The target was a PilT protein domain protein from Pseudomonadota.

Target sequence: MLIICDTHILLFWADCRERLTITAQQAVEHGLTDGKLACAAISFWEIALLFRKNRLVLPAQHTSASYMDDIVMSLELQILSITPAIAALAESGIIPHDDPGDRLIAATAIAHQAPLITADKKLHSIPGLRCIW

Starting nanobody, numbered sequentially along the chain: QVQLQESGGGLVQAGGSLRLSCAASGTDFSLNPFGWYRQAPGKERELVASITSDGRASYADSVKGRFTISRDNAKNTVYLQMNSLKPEDTAVYYCAVTNMRGPSISDWRIYWGQGTQVTVSS

In silico complex, binder last:
Amino acid sequence: MLIICDTHILLFWADCRERLTITAQQAVEHGLTDGKLACAAISFWEIALLFRKNRLVLPAQHTSASYMDDIVMSLELQILSITPAIAALAESGIIPHDDPGDRLIAATAIAHQAPLITADKKLHSIPGLRCIW
Amino acid sequence: QVQLQESGGGLVQAGGSLRLSCAASGTDFSLNPFGWYRQAPGKERELVASITSDGRASYADSVKGRFTISRDNAKNTVYLQMNSLKPEDTAVYYCAVTNMRGPSISDWRIYWGQGTQVTVSS
Repeated sequence: MLIICDTHILLFWADCRERLTITAQQAVEHGLTDGKLACAAISFWEIALLFRKNRLVLPAQHTSASYMDDIVMSLELQILSITPAIAALAESGIIPHDDPGDRLIAATAIAHQAPLITADKKLHSIPGLRCIW
Repeated sequence: QVQLQESGGGLVQAGGSLRLSCAASGTDFSLNPFGWYRQAPGKERELVASITSDGRASYADSVKGRFTISRDNAKNTVYLQMNSLKPEDTAVYYCAVTNMRGPSISDWRIYWGQGTQVTVSS
């Protein structure tokens, strides 16, 4: 069973692992050991946007792309695409979140029947979405 | 509110050393990454070193082997040890932090100190 990482989980793992709860850390480690870690493809656009808007200190020897490549390699991430079904689910009204990126991430997790590691309390209340934190 | 106060700048001869300090308040110091940037007159601000919350450092090529970033979580302070200084290192040095507050990454911001002048004479 896949375990899906929300965008901030990837960033916490890369830059500030102390922000992960013990439960979230164990879920990341378990998924890595089993080769079951995944993320929604939209997370990379969100990270690139953070760097473009100068909202995250980029490590000095990295481009935005190389930073994300290191995360993918280190976590052996499966990258889950936005299918028509996932896009439709994200905008169906069942995911009452005002950020379209978060709706896409939640819809990806629901469609894959996979738990989502996330600190976002708004996502914890969505029916059909299992959240780890 | 996030406040960063740099100190330790000054005038030094080429080949010399300086240690910059950045005292931080108003943020969860141990939970955030920090960086040192510099800006020479007429140039854009550039990142020279960064450090993750767990102490992993990264450096620009122009300073590798000469500069060392470190952090002391007990003192809420980030340091930049600058050795083998060159005239081209002359700049205002700024401490910066990403305040990773909460899961909404669109709300994250970089906060800046006031800067400290480093002048390296030949």

All structures and effects on binding described here came from structure prediction, and are plausible estimates rather than measurements.

The first candidate changed serine 58 to threonine in the nanobody's CDR2, and predicted affinity stayed about the same. Ser58 had rested against target Pro59 and hydrogen-bonded to the backbone of Ala60. Threonine kept that bond while shifting its packing to Ala60, so its extra methyl group seemed to be tolerated without benefit. The starting design remained the running best.

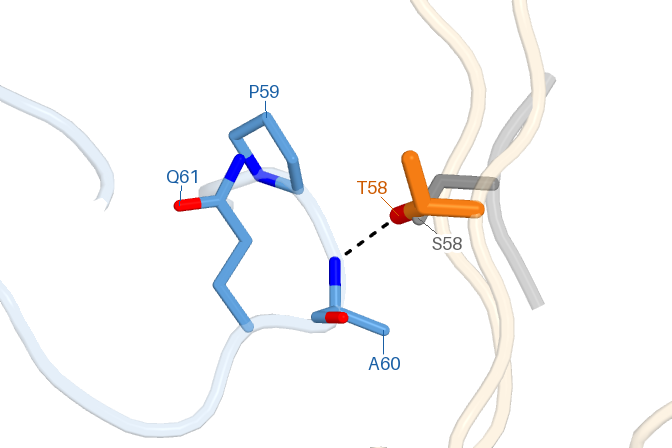
Serine 58 to threonine beside target Pro59, Ala60 and Gln61, with the old side chain in gray, the new one in orange and target residues in blue. Throughout, dashed lines are the polar contacts of just the one model drawn; only those that persist from model to model count as bonds in the text.

The second candidate combined serine 53 to asparagine in CDR2 with threonine 98 to aspartate in CDR3. It was expected to be a far weaker binder. Ser53 had formed hydrogen bonds with the backbone of target Asp15 and with Glu18, and lay against Cys16. Thr98 had packed against target Leu56 and bonded to the backbone of Val57. The mutant could not be placed reliably on the target. Crowding at position 53 or a buried charge at position 98 could have been responsible, and both mutations were dropped.

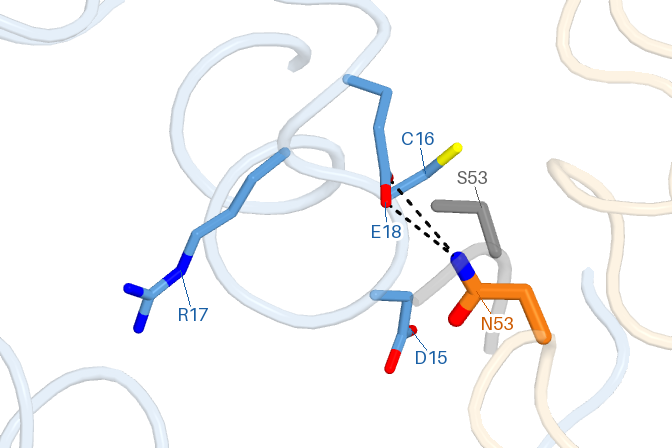
Serine 53 to asparagine, with target Asp15, Cys16, Arg17 and Glu18.

Next, leucine 31 to isoleucine in CDR1 was paired with isoleucine 110 to leucine in CDR3, leaving predicted affinity essentially unchanged. Leu31 had contacted target Glu18 and Arg19, with a backbone hydrogen bond to the latter, whereas isoleucine only packed against Arg19. Ile110 had lain along the target loop from Asn54 to Val57, while leucine touched just Asn54 and Arg55. Framework Leu47 gained contact with target Pro59. The two mutations might have been individually neutral or might have cancelled, and the pair was not retained.

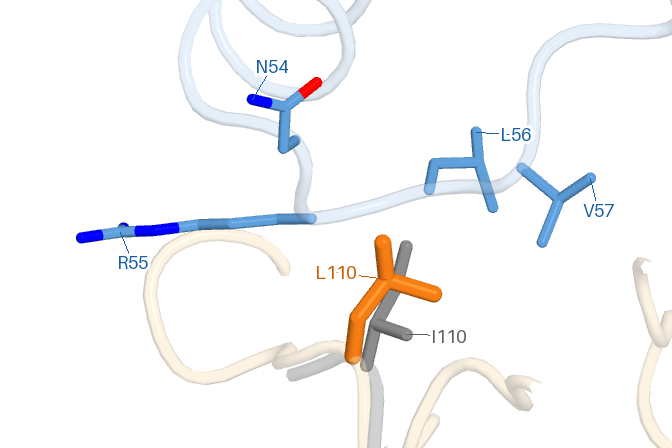
Isoleucine 110 to leucine, with the target loop from Asn54 to Val57.

Mutating aspartate 28 to methionine in CDR1 likewise made no appreciable difference to predicted binding. Both side chains only grazed target Arg19. Exchanging a negative charge for a hydrophobic group so near an arginine might have mattered, but this position apparently lay too far toward the edge of the interface. Aspartate was kept.

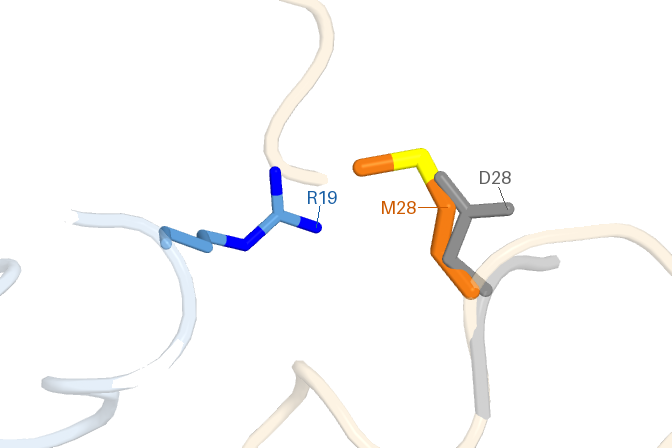
Aspartate 28 to methionine, with target Arg19.

The fifth candidate, threonine 98 to tyrosine, was predicted to weaken binding greatly. In place of the threonine's fit against target Leu56 and its bond to the Val57 backbone, there was no dependable binding arrangement at all. A residue that reaches the target's main chain with a short hydroxyl side chain probably has little room for an aromatic ring. The mutation was discarded.

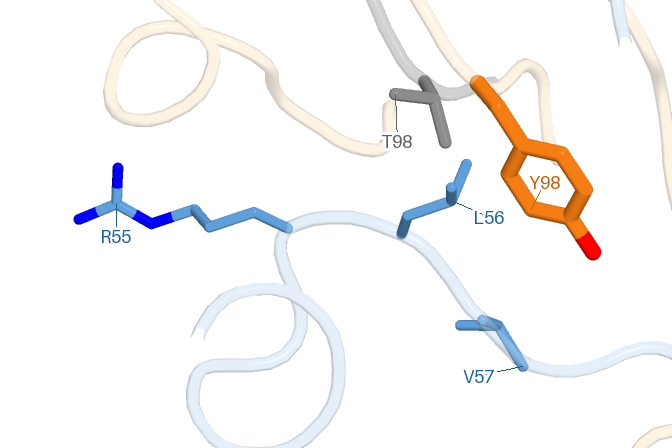
Threonine 98 to tyrosine, with target Arg55, Leu56 and Val57.

With serine 53 to lysine, predicted affinity fell sharply. Lysine might have seemed a natural partner for the acidic target residues Asp15 and Glu18, yet the complex no longer settled into a credible pose. The serine's close hydrogen bonding suggested a tight site, where a long side chain would not fit even with a complementary charge. Serine stayed in place.

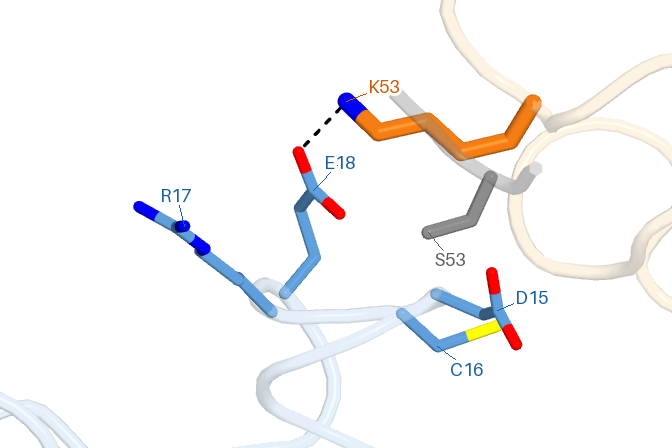
Serine 53 to lysine, with target residues Asp15 to Glu18.

Changing isoleucine 110 to tyrosine was also expected to reduce affinity severely. Isoleucine had fitted along target Asn54, Arg55, Leu56 and Val57, and the tyrosine variant gave no trustworthy placement from which to read new contacts. The rigid ring was plausibly too bulky for this loop, and the running best was unchanged.

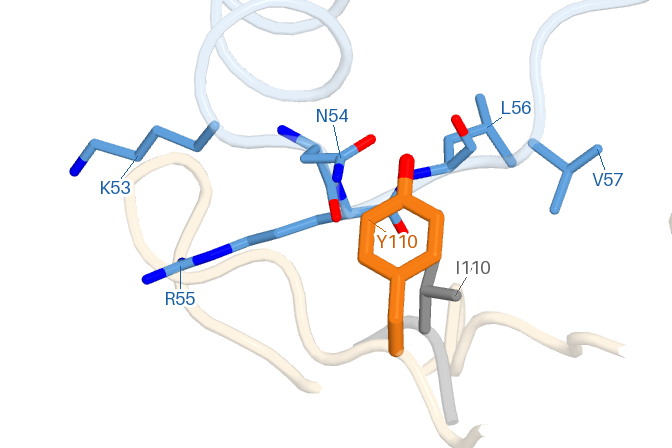
Isoleucine 110 to tyrosine, overlaid on the earlier design's pose, with target residues Lys53 to Val57.

The eighth candidate carried arginine 56 to valine in CDR2 and isoleucine 105 to tyrosine in CDR3, and was expected to be a weaker binder. Arg56 had hydrogen-bonded to the backbone of target Ala14, despite lying near the like charge of Arg17, while valine made no lasting contact. Ile105 had packed against target Thr7, His8, Glu46 and Leu50. Tyrosine lost Glu46 but added hydrogen bonds to His8 and, through its backbone, to Arg55.

Elsewhere, nanobody Pro103 lost its backbone bond to target His8, Met100 moved its packing from target Arg19 to Leu11, and the framework gained contact with target Val57 and Pro59. The new interactions apparently did not repay those lost, although the cost could not be assigned to either mutation. Neither was kept.

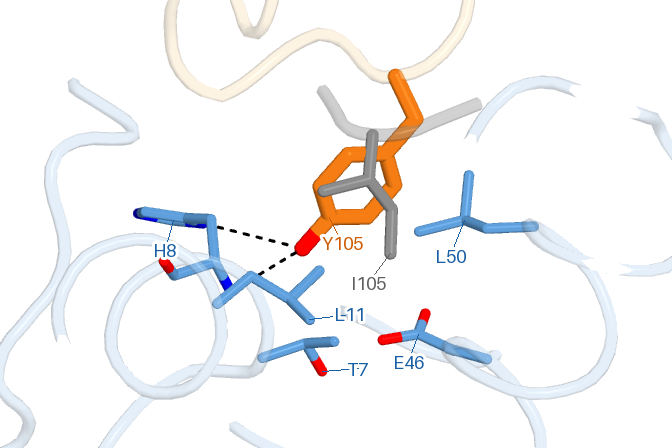
Isoleucine 105 to tyrosine, with target Thr7, His8, Leu11, Glu46 and Leu50.

Isoleucine 110 to leucine was then tried alone, and it was predicted to strengthen binding. As before, leucine packed against target Asn54 and Arg55, gave up Leu56 and Val57, and was accompanied by contact between framework Leu47 and target Pro59. These contacts did not clearly explain the gain, though moving the side chain's branch away from the backbone may have eased the fit. The result suggested that leucine 31 to isoleucine had masked a benefit in the third candidate, perhaps by removing the backbone bond to target Arg19. The Leu110 design became the running best.

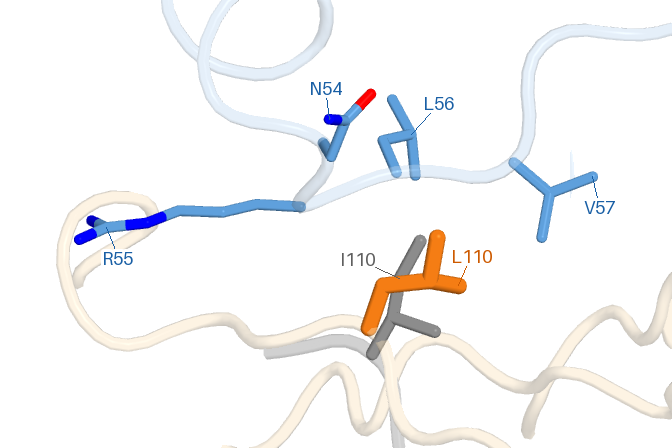
Isoleucine 110 to leucine, with target Asn54, Arg55, Leu56 and Val57.

On this background, asparagine 32 to lysine in CDR1 together with tyrosine 59 to glycine in CDR2 lowered predicted affinity considerably. Asn32 had hydrogen-bonded to target Arg19, and lysine replaced that bond with a positive charge beside another positive charge. Tyr59 had only brushed target Ala60 and Gln61, and glycine remained marginally near Ala60. Nanobody Leu31 also lost its backbone bond to Arg19, and Leu47 its contact with Pro59. Repulsion was an obvious suspect, but glycine could also have loosened the nanobody's own structure. The pair was set aside.

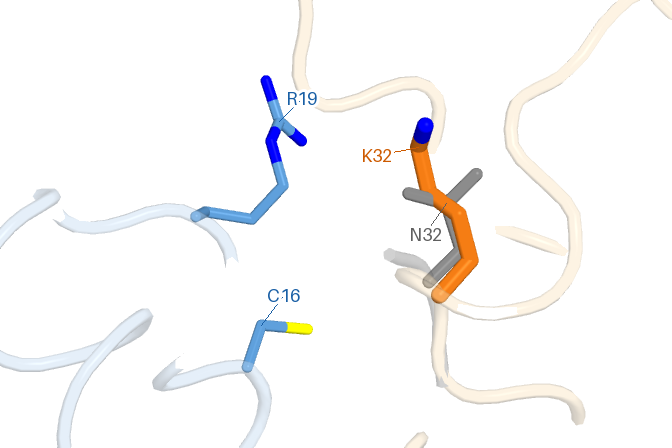
Asparagine 32 to lysine, with target Cys16 and Arg19.

The eleventh candidate joined serine 53 to tyrosine with arginine 109 to tyrosine in CDR3, and was expected to bind much more weakly. Tyr53 lay against target Asp15, Cys16 and Glu18 but made none of the serine's hydrogen bonds. Tyr109 removed the proximity of like charges between Arg109 and target Arg55, yet scarcely reached that residue. The backbone bond from nanobody Leu31 to target Arg19 disappeared too, and added packing on target Leu56 and Pro59 did not compensate. The outcome was consistent with a need for a small residue at position 53, although either mutation could have contributed. Both were dropped.

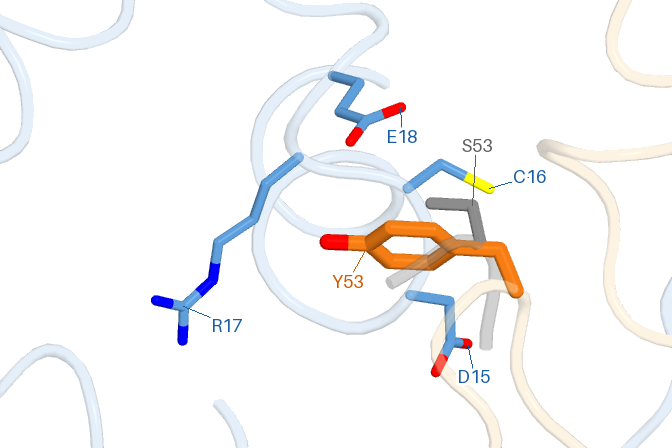
Serine 53 to tyrosine, with target Asp15, Cys16, Arg17 and Glu18.

When threonine 98 was changed to serine, predicted affinity rose. In the running best, Thr98 had bonded to the backbones of target Arg55 and Val57 and packed against Leu56. Serine kept the Val57 bond and the Leu56 contact. Nanobody Met100 and Trp108 now also reached Leu56, and Met100 traded packing on target Arg19 for Asp15. Removing a methyl group may have let these neighbours settle closer while preserving the useful hydroxyl, which would agree with the poor results for tyrosine and the aspartate-containing pair. Ser98 was carried forward.

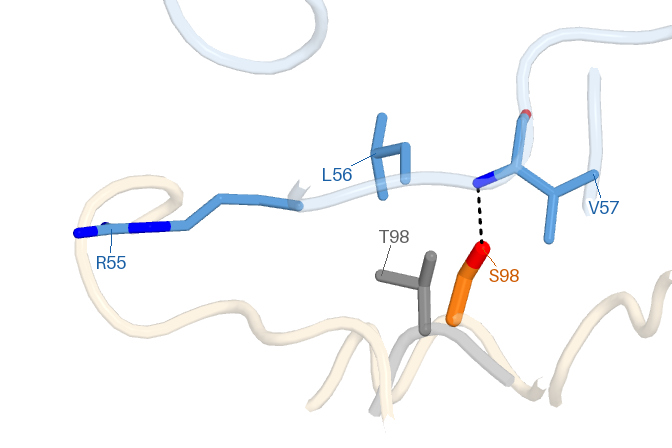
Threonine 98 to serine, with target Arg55, Leu56 and Val57.

The next candidate introduced serine 106 to threonine and leucine 110 to glutamine, both in CDR3, and was expected to enhance affinity. Residue 106 kept its backbone hydrogen bond to target Arg55. Leu110, which in the Ser98 design had extended along target Asn54 to Val57, gave way to a glutamine touching only Asn54 and Arg55. A flexible, polar side chain plausibly suited these polar neighbours.

Farther away, nanobody Pro33 gained contact with target Val57 and Ser53 rearranged its hydrogen bonding to Asp15, while Leu31 and Thr52 lost their packing on target Glu18 and Asp15, respectively. Neither mutation could be credited separately, and they entered the running best together.

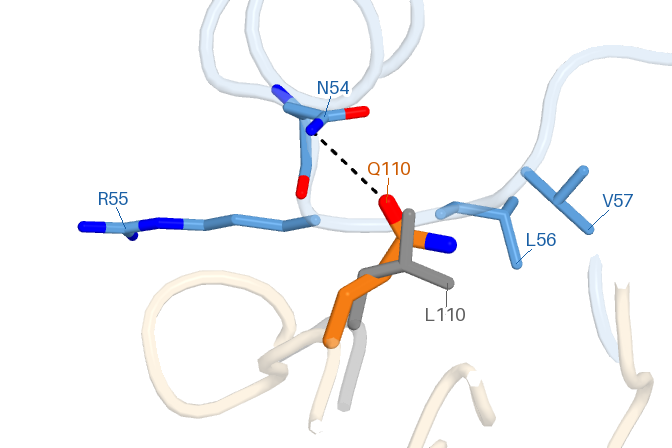
Leucine 110 to glutamine, with the target loop from Asn54 to Val57.

Aspartate 54 to threonine in CDR2 was predicted to weaken binding. Asp54 had packed against target Cys16, whereas threonine only skimmed Asp15 and Glu18. Nanobody Arg56 also lost a hydrogen bond to the Asp15 backbone. The aspartate may therefore have helped to organize CDR2, even with acidic target residues nearby, and it was retained.

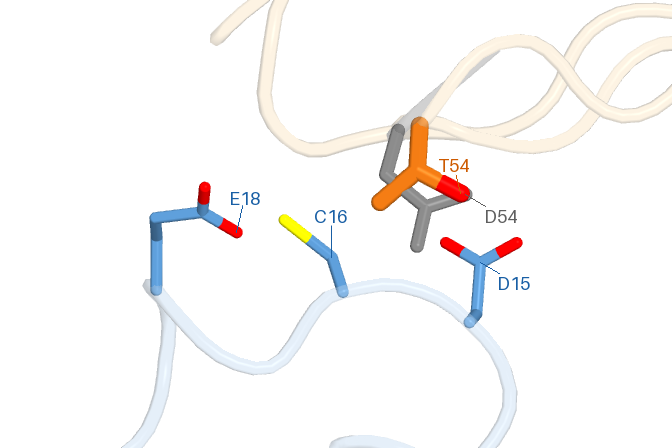
Aspartate 54 to threonine, with target Asp15, Cys16 and Glu18.

Arginine 109 to tyrosine, now tested by itself, produced a large fall in predicted affinity. Tyrosine again relieved the apparent repulsion with target Arg55 while hardly touching it. Nanobody Pro33 lost contact with target Asp15, and Ser53 exchanged its bonds to that residue for one to its backbone. Leu31 regained target Glu18, and Ser50 gained a bond to the Ala60 backbone. These shifts did not readily account for so large an effect, though Arg109 may have supported the shape of CDR3. The result also meant that the eleventh candidate's decline could not be laid on Tyr53 alone. Arginine was kept.

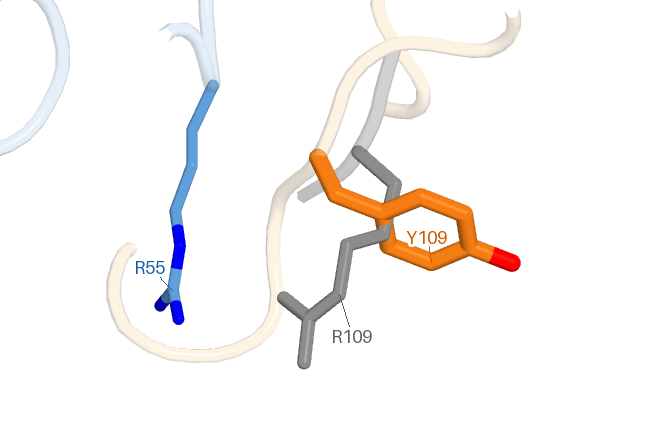
Arginine 109 to tyrosine, with target Arg55.

The best design overall was the thirteenth candidate, which differed from the start by threonine 98 to serine, serine 106 to threonine and isoleucine 110 to glutamine. Its interface was modelled with confidence, and it was expected to be a far stronger binder than the starting nanobody.

Final sequence: QVQLQESGGGLVQAGGSLRLSCAASGTDFSLNPFGWYRQAPGKERELVASITSDGRASYADSVKGRFTISRDNAKNTVYLQMNSLKPEDTAVYYCAVSNMRGPSITDWRQYWGQGTQVTVSS

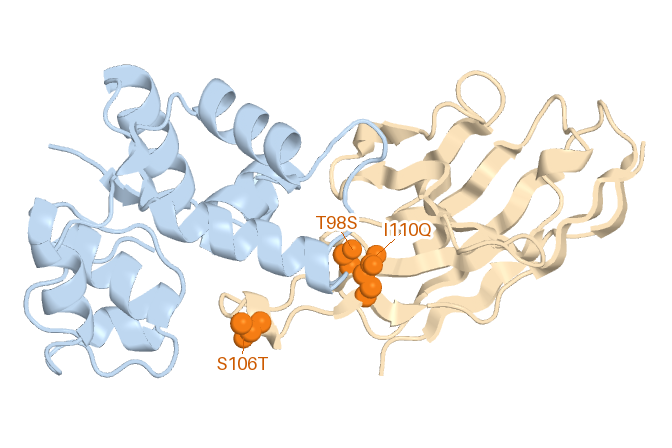
The final complex, with the target in pale blue, the nanobody in pale orange and the side chains that differ from the start as orange spheres.

Taken together, the predictions favored a binder that gripped both the target's Asp15 to Arg19 stretch and its Asn54 to Gln61 loop. On the first, they favored a small hydrogen-bonding serine at nanobody position 53, supported by Asp54 and Arg56, with Leu31 and neutral Asn32 engaging Arg19. On the second, they favored a minimal hydroxyl side chain at position 98, serine or threonine at 58, and a non-aromatic residue at 110, either leucine or, alongside Thr106, glutamine. Between these sites, nanobody Met100 and Trp108 covered target Leu11 and Phe12, while Pro103 and Ile105 met His8, though none of these was varied alone.

The predictions argued against bulky side chains at positions 53, 98 and 110 and against tyrosine in place of Arg109. Less certainly, they disfavored a negative charge at position 98 and a positive one facing target Arg19. The favored changes were modest adjustments within CDR3 that preserved its hydrogen bonding to the target loop.